# Substitutions in a minibinder against a diatom HPt domain protein

The target was an HPt domain-containing protein from diatoms (Bacillariophyta), and the sequence used may represent just one domain of it.

Target sequence: MASAEDVINWDEAMQQCGEDEEFLHELLNDFRGELETQLASIAETIQNPGEAPYHLIMRAAHVVKGAAANLMCGQLRTAAMNLEQTSKQVHEAGGTAAPQDIQAQVQLRYSELQVAVQNYMELLKTLNI

Starting minibinder, 63 residues: SREELEKMIPVYSKQLEKVEDPALAREYREALEDFARTGDEERIKKVNRKAIYARMKRSAEND

Folding the sequences together gives this model.
């Protein structure tokens, strides 16, 4: 289980915000909404694959990775980076025509991202944000 | 305090390095110089908020 510091490095996030806690809370809430949007997009493409499902997953993971890096969310950043890299590999290997074992790796990385998102949401609840 | 000022100058300097827009970088540098001279965080906090929002928006759009 990731520590609270790995979920959000609070000291670094606060320093970045000039110790403006209200501003940090705004950013964290904006990121909550972004996470909901991106995970819903991934879930939809898994359920109803379109033309390039692994490209869509790669792009959604990229958005999460960038936001997590900007907010010092190490667990989310790492999980999103791994999902992005794996989805890119599967897309380049033929997407749904790619070997099943590498497609299964995307499912593993997605589950890790879901855990990181759950940890983030739980931490915000604990902090009453 | 002098201790807080010395702590925060490197922190803001690191954020300045991440500013890609030249006009915003100039605004940030001027605000940081004022902060270093006076210890008053009002201006640098305002510019820092602007810089962070700009960076967040750019990261989301670069998919």
């Amino acid at each position: 289980m990731a520590s609270a510091e790995d979920v959000i490095n609070w000291d670094e996030a606060m320093q970045q915000c000039g110790e403006d806690e209200e501003f940090l809370h705004e950013l964290l809430n904006d990121f909550r909404g972004e996470l909901e949007t991106q995970l819903a997009s991934i879930a939809e493409t898994i359920q109803n694959p379109g033309e390039a499902p692994y490209h869509l997953i790669m792009r959604a993971a990229h958005v999460v990775k960038g936001a997590a890096a900007n907010l010092m969310c190490g667990q989310l950043r790492t999980a999103a980076m791994n999902l992005e890299q794996t989805s890119k590999q599967v897309h380049e290997a033929g997407g749904t025509a790619a070997p099943q074992d590498i497609q299964a790796q995307v499912q593993l990385r997605y589950s890790e991202l879901q855990v990181a998102v759950q940890n983030y949401m739980e931490l915000l609840k604990t902090l009453n944000i | 305090s002098r201790e807080e000022l010395e702590k925060m100058i490197p922190v803001y300097s690191k954020q300045l390095e991440k500013v890609e827009d030249p006009a915003l970088a100039r605004e940030y540098r001027e605000a940081l110089e004022d902060f270093a001279r006076t210890g008053d965080e009002e201006r640098i906090k305002k510019v820092n908020r602007k810089a962070i929002y700009a960076r967040m928006k750019r990261s989301a759009e670069n998919d």

The site was mostly helical. On the target, Phe23, Leu27 and Leu71 offered hydrophobic surface, while Asp20, Glu22, Glu26 and Asp30 formed an acidic stretch. Target Asn70 and the segment from Gln15 to Glu19, where a helix ran into a loop, added further polar groups.

The starting binder faced this site mainly with helix 3, through Asn48, Arg49, Ile52, Tyr53, Arg55, Met56 and Ser59. Its helix 1 lay against target Gln15, Gln16 and Gly18.

Each trial altered the template, meaning the best design up to that point. All structures and outcomes came from computational predictions of the complex, and none was measured.

## Trial 1: Arg49→Trp and Met56→Tyr

Following Arg49→Trp and Met56→Tyr, the target was predicted to be bound far worse than by the template. Binder Arg49 had formed salt bridges with target Asp20 and Glu26 and rested against Phe23, while binder Met56 had touched target Asn70 and Leu71. With two bulky aromatics in their place, the binder could not be positioned reliably. Either substitution, or both, could have been responsible.

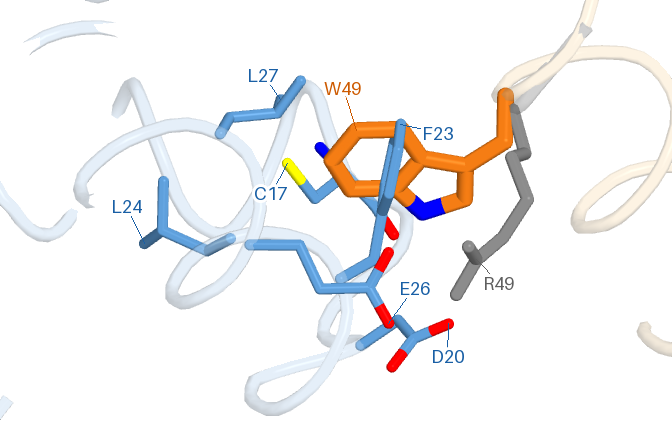
Arg49→Trp laid onto the template's pose, with the old side chain gray, the new one orange, and target residues including Asp20, Phe23 and Glu26 blue. These views use one predicted model apiece and draw its polar contacts as dashes; a bond that most other predictions lack is treated as absent in the text.

## Trial 2: Arg49→Val

For the Arg49→Val variant, predicted affinity declined steeply. Valine is short and uncharged, so it could not replace the salt bridges to target Asp20 and Glu26, and no convincing binding arrangement emerged. Changing position 49 alone was thus enough for a large loss.

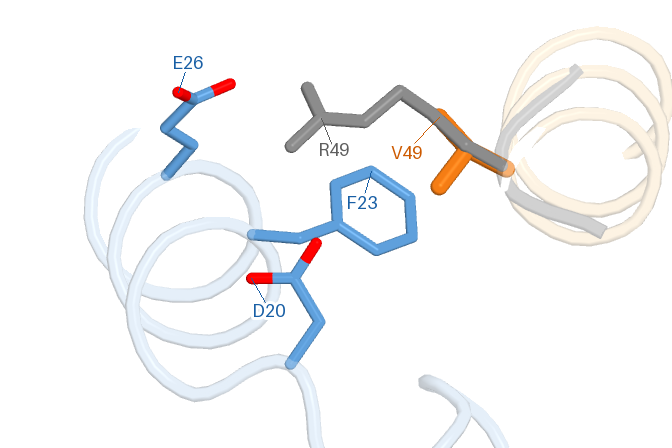
Arg49→Val overlaid on the template's pose, beside target Asp20, Phe23 and Glu26.

## Trial 3: Arg49→Phe

With Arg49→Phe, the binder was modelled as binding far less avidly. A phenyl ring could in principle stack against target Phe23, but the complex was too uncertain to show this. Aromatic surface apparently could not make up for arginine's charge pairing.

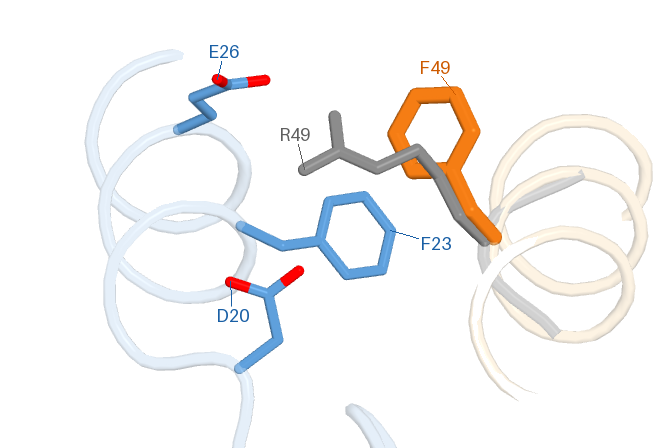
Arg49→Phe superimposed on the template's pose, with target Asp20, Phe23 and Glu26.

## Trial 4: Arg49→Tyr

The Arg49→Tyr variant was expected to bind far more weakly than the template. Tyrosine's hydroxyl can donate a hydrogen bond to a carboxylate, yet the binder again lacked a dependable placement. One neutral donor was probably a poor substitute for a charged group spanning two acids.

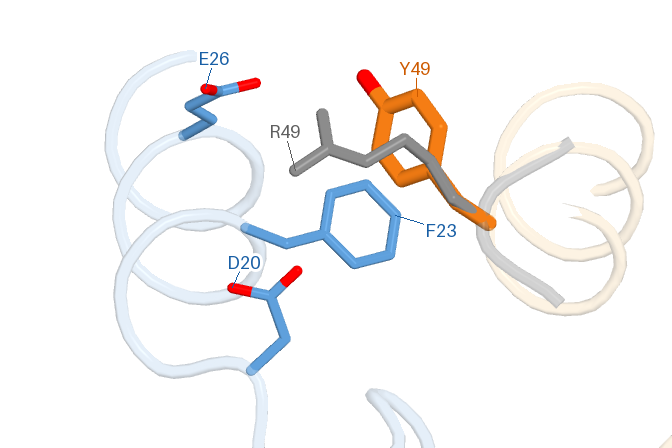
Arg49→Tyr laid onto the template's pose, near target Asp20, Phe23 and Glu26.

## Trial 5: Arg49→Met

Following Arg49→Met, predicted binding was far worse than the template's. Methionine resembles arginine's long, flexible stem without its charged tip, and it too left the pose unresolved. Since branched, aromatic and flexible replacements had all fared alike, the missing positive charge was the likeliest common cause.

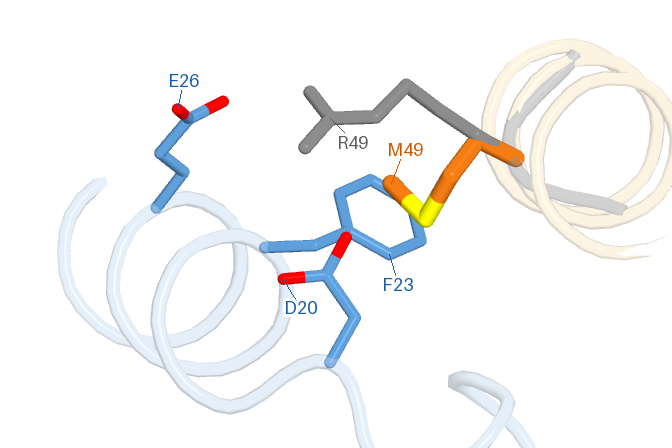
Arg49→Met overlaid on the template's pose, with target Asp20, Phe23 and Glu26.

## Trial 6: Lys18→Met

For the Lys18→Met variant, computed affinity held roughly steady. Neither side chain at this helix 1 position kept up any contact with the target, which plausibly explained why removing this charge mattered so little. The starting design remained the template.

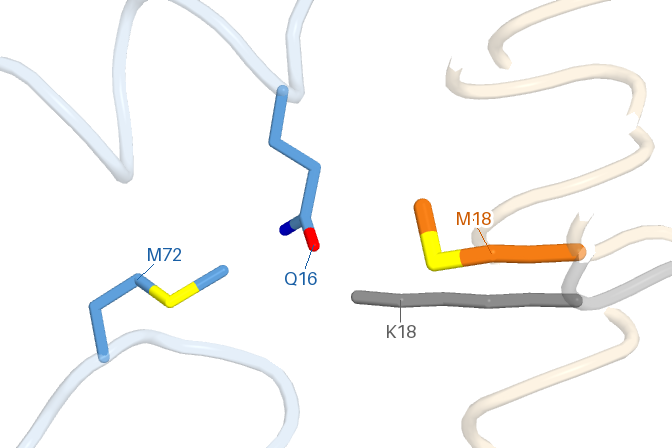
Binder Lys18→Met, shown with target Gln16 and Met72.

## Trial 7: Ile52→Pro

With Ile52→Pro, the binder was predicted to hold the target far less avidly. Ile52 had nestled against target Gln16 and Phe23, whereas the variant had no trustworthy pose. Proline lacks the backbone amide hydrogen that a helix relies on, so it may have distorted helix 3 as well as changing the packing.

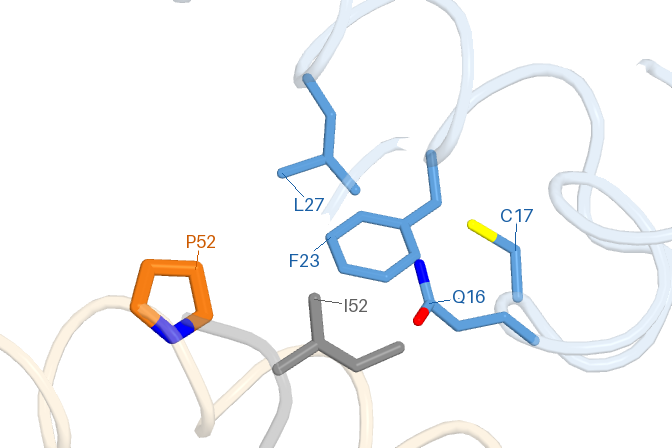
Ile52→Pro laid onto the template's pose, among target Gln16, Cys17, Phe23 and Leu27.

## Trial 8: Asp63→Glu

The Asp63→Glu variant was expected to bind about as tightly as the template. Asp63, the binder's last residue, had leaned on target His62, and the longer glutamate only grazed it. Chain ends are often mobile, so this contact may have been worth little. The substitution was not kept.

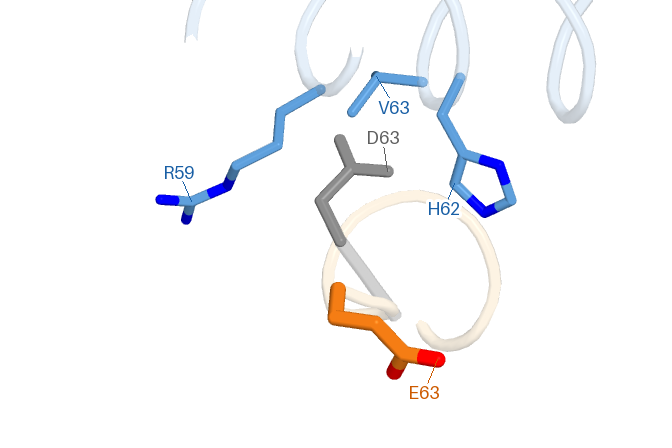
Binder Asp63→Glu beside target Arg59, His62 and Val63.

## Trial 9: Asn48→Glu

Following Asn48→Glu, the target was predicted to be bound worse than by the template. Binder Asn48 had made a hydrogen bond to the backbone of target Gln16, and the variant could not be placed with confidence. Unlike asparagine, glutamate cannot donate to a backbone carbonyl, and its charge may also have been unwelcome near target Asp20.

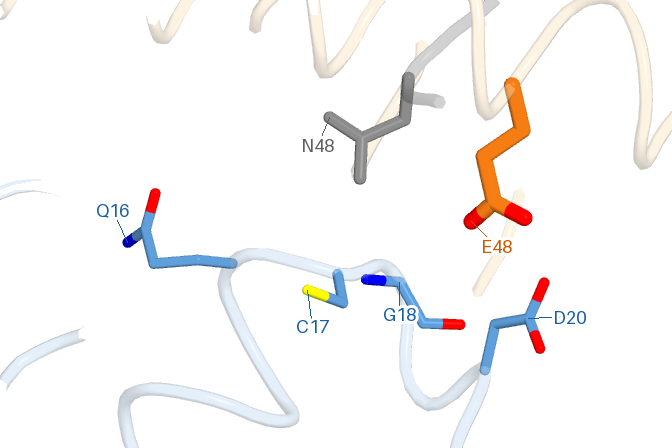
Asn48→Glu with target Gln16, Cys17, Gly18 and Asp20.

## Trial 10: Asp63→Ser

For the Asp63→Ser variant, modelled affinity was essentially unchanged. Where aspartate had rested on target His62, serine just brushed target Arg59 and His62. Together with the glutamate result, this suggested that neither size nor negative charge counted for much at the binder's tail. Asp63 stayed.

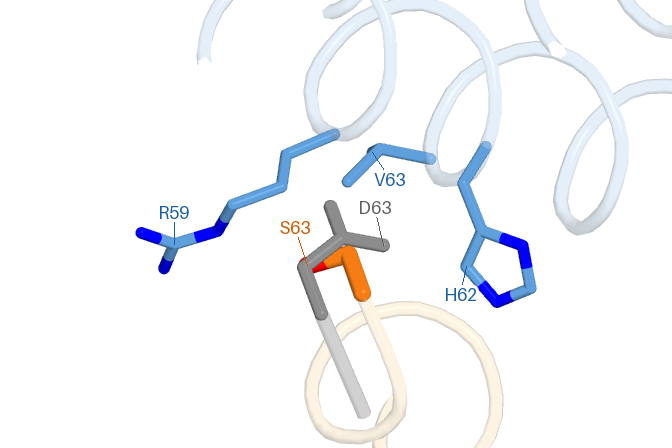
Binder Asp63→Ser near target Arg59, His62 and Val63.

## Trial 11: Ile52→Arg

With Ile52→Arg, the binder was computed to bind far less avidly. No reliable complex replaced the one in which isoleucine met target Gln16 and Phe23. Although the site was acidic overall, this position faced a largely nonpolar patch, where a long, charged side chain was probably costly to bury.

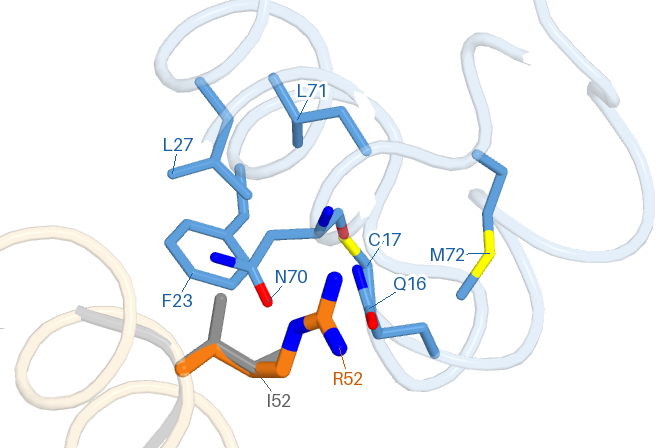
Ile52→Arg overlaid on the template's pose, with target residues including Gln16, Phe23, Leu27 and Leu71.

## Trial 12: Tyr53→Gln

The Tyr53→Gln variant was expected to bind about as tightly as the template. Tyrosine had lain against target Phe23 and Leu27 and hydrogen-bonded to Glu26, while glutamine kept only the Phe23 contact. The aromatic ring and its hydroxyl therefore seemed dispensable, but with no gain the template was unchanged.

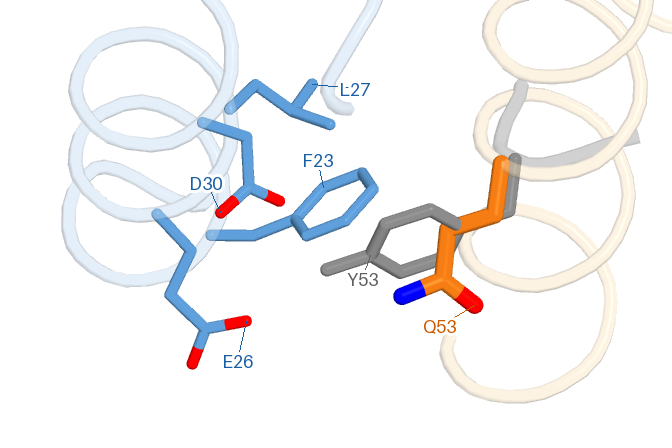
Tyr53→Gln beside target Phe23, Glu26, Leu27 and Asp30.

## Trial 13: Ile52→Leu

Following Ile52→Leu, predicted binding roughly matched the template's. Leucine preserved the contacts with target Gln16 and Phe23 and also reached Leu27, without evident benefit. In contrast to proline and arginine, this nonpolar, helix-compatible side chain was tolerated, though it was not carried forward.

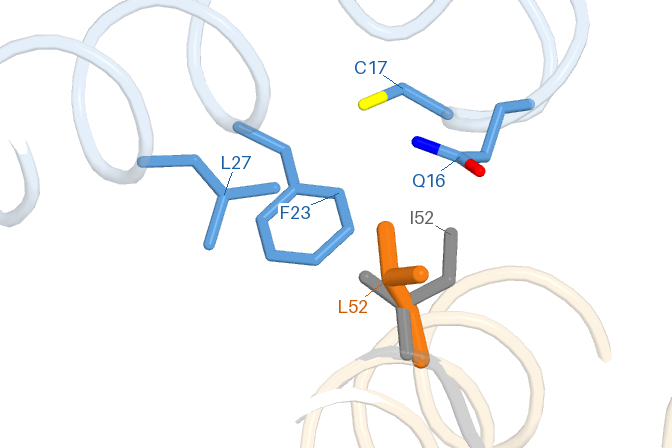
Ile52→Leu among target Gln16, Cys17, Phe23 and Leu27.

## Trial 14: Val47→Leu

For the Val47→Leu variant, predicted affinity improved, and it became the template. Neither residue at this helix 3 position touched the target consistently, but the binder's pose shifted. Binder Val11 moved from target Gln15 to Gly18 and Glu19. Binder Gln15 exchanged its contact with target Gln16 for a hydrogen bond to the backbone of target Gln15, and binder Ile52 also left Gln16.

Leucine favors helices more than valine does, and it may have steadied helix 3 or altered the binder's internal packing. The contacts alone did not establish the cause.

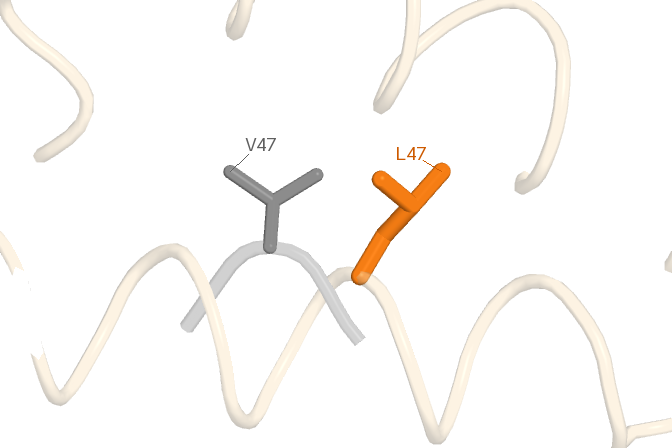
Val47→Leu in the binder, with no target residue close enough to be drawn.

## Trial 15: Tyr53→Arg

With Tyr53→Arg, the binder was predicted to bind more avidly. In the shifted template, Tyr53 touched target Phe23 and Leu27 but no longer hydrogen-bonded to Glu26. Arginine kept the Phe23 contact and added salt bridges to target Glu26 and Asp30. Neutral glutamine had brought no gain here, albeit in the earlier template, so charge pairing was the likely benefit. Arg53 joined Leu47 in the template.

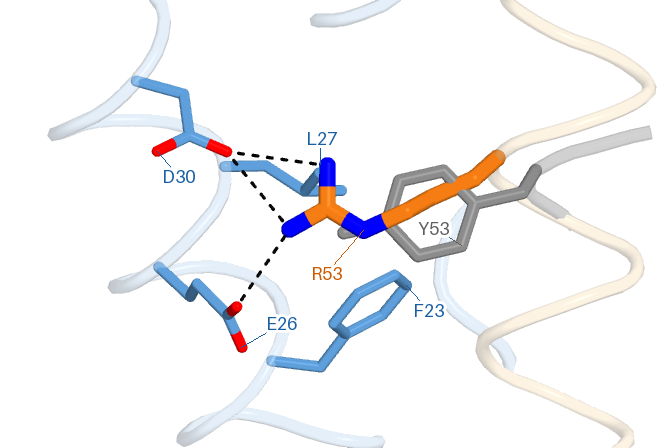
Tyr53→Arg with target Phe23, Glu26, Leu27 and Asp30.

## Trial 16: Gln15→Met and Met56→Asp

The variant with binder Gln15→Met and Met56→Asp was expected to bind far more weakly than the template. Binder Gln15 had hydrogen-bonded to the backbone of target Gln15 and touched Gly18. Binder Met56 had covered target Leu27 and Asn70, with its own backbone hydrogen-bonded to Asn70.

The variant had no well-defined pose and was set aside. Methionine at 15 could not reproduce glutamine's hydrogen bonding, and aspartate at 56 would put a charge against nonpolar surface, but the two effects could not be separated.

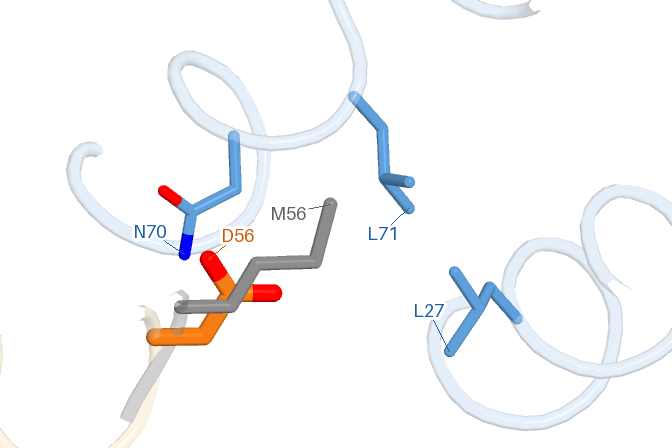
Met56→Asp laid onto the template's pose, near target Leu27, Asn70 and Leu71.

## Trial 17: Arg49→Gly

Following Arg49→Gly, the target was predicted to be bound far worse than by the template. By now Arg49 paired with three target acids, Asp20, Glu22 and Glu26, besides lying against Phe23. Glycine lost all three salt bridges and scarcely reached Phe23.

The binder also slid toward its earlier contacts. Its Val11 returned from target Gly18 and Glu19 to target Gln15, its Asn48 and Ile52 regained target Gln16, and its own Gln15 lost the hydrogen bond to the target backbone. Arg49 thus seemed to help hold the shifted pose, and it was retained.

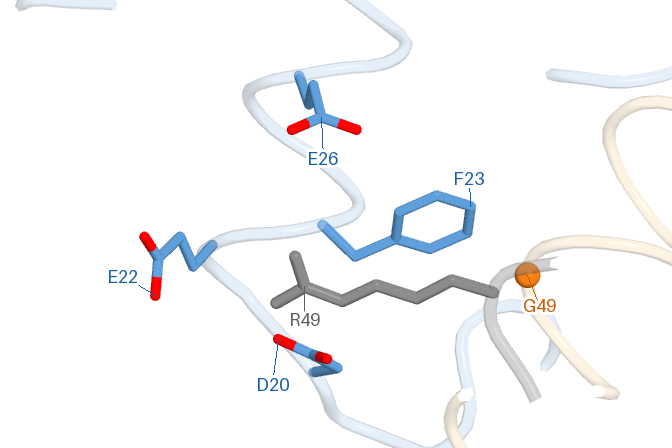
Arg49→Gly beside target Asp20, Glu22, Phe23 and Glu26.

## Trial 18: Lys45→Arg and Ile52→Val

For the variant with Lys45→Arg and Ile52→Val, computed affinity improved, and both helix 3 substitutions were kept. Arg45, like the lysine before it, made only glancing contact with target Asp20. Val52 sat against target Cys17 and Phe23, as isoleucine had in the template. The smaller valine may have fitted the shifted pose more comfortably, but the unchanged contacts did not explain the gain, and neither substitution was tested alone.

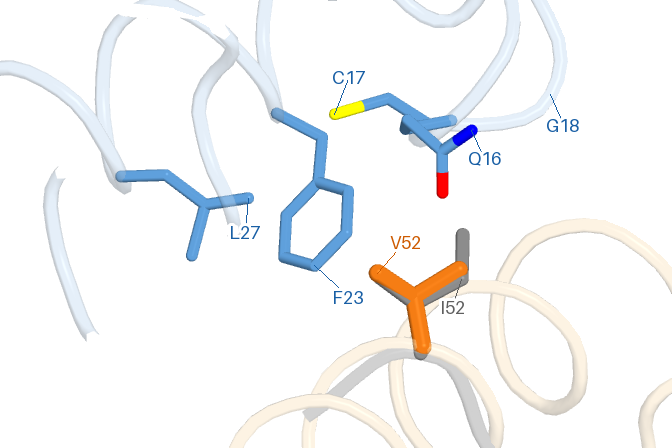
Ile52→Val among target Gln16, Cys17, Gly18, Phe23 and Leu27.

## The final design

The best design overall carried Lys45→Arg, Val47→Leu, Ile52→Val and Tyr53→Arg, all in helix 3. It was predicted to bind far better than the starting design, and its interface was modelled with confidence.

Final sequence: SREELEKMIPVYSKQLEKVEDPALAREYREALEDFARTGDEERIRKLNRKAVRARMKRSAEND

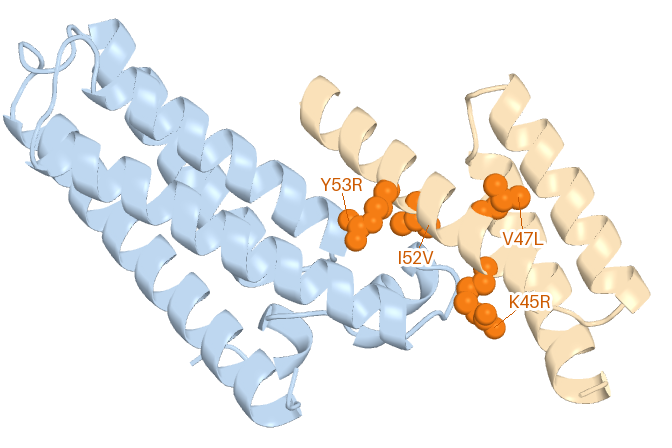
The whole final complex, with the target pale blue, the binder pale orange, and side chains that differ from the start as orange spheres.

## What this target wants from a binder

The predictions favored a helix presenting two arginines to the target's acidic stretch, both also lying against target Phe23. Binder Arg49 paired with target Asp20, Glu22 and Glu26, and binder Arg53 paired with Glu26 and Asp30 while touching Leu27 in the final complex. Beside them, the predictions favored an aliphatic residue at position 52, where isoleucine, leucine and valine were all accommodated.

Around this center, binder Met56 covered target Leu27, Asn70 and Leu71, and binder Val11 met target Gly18 and Glu19. Binder Gln15, Asn48 and Arg55 hydrogen-bonded to the target backbone at Gln15, Cys17 and Gln16, respectively, which suggested keeping hydrogen-bond donors there. Leucine was favored at binder position 47 despite having no lasting target contact, whereas the substitutions at binder positions 18 and 63 made little difference.

The predictions argued most consistently against replacing Arg49 with an uncharged residue. They also disfavored proline or arginine at 52 and glutamate at 48. Tyrosine or aspartate at 56 and methionine at 15 remained suspect, though each was tried only alongside another substitution.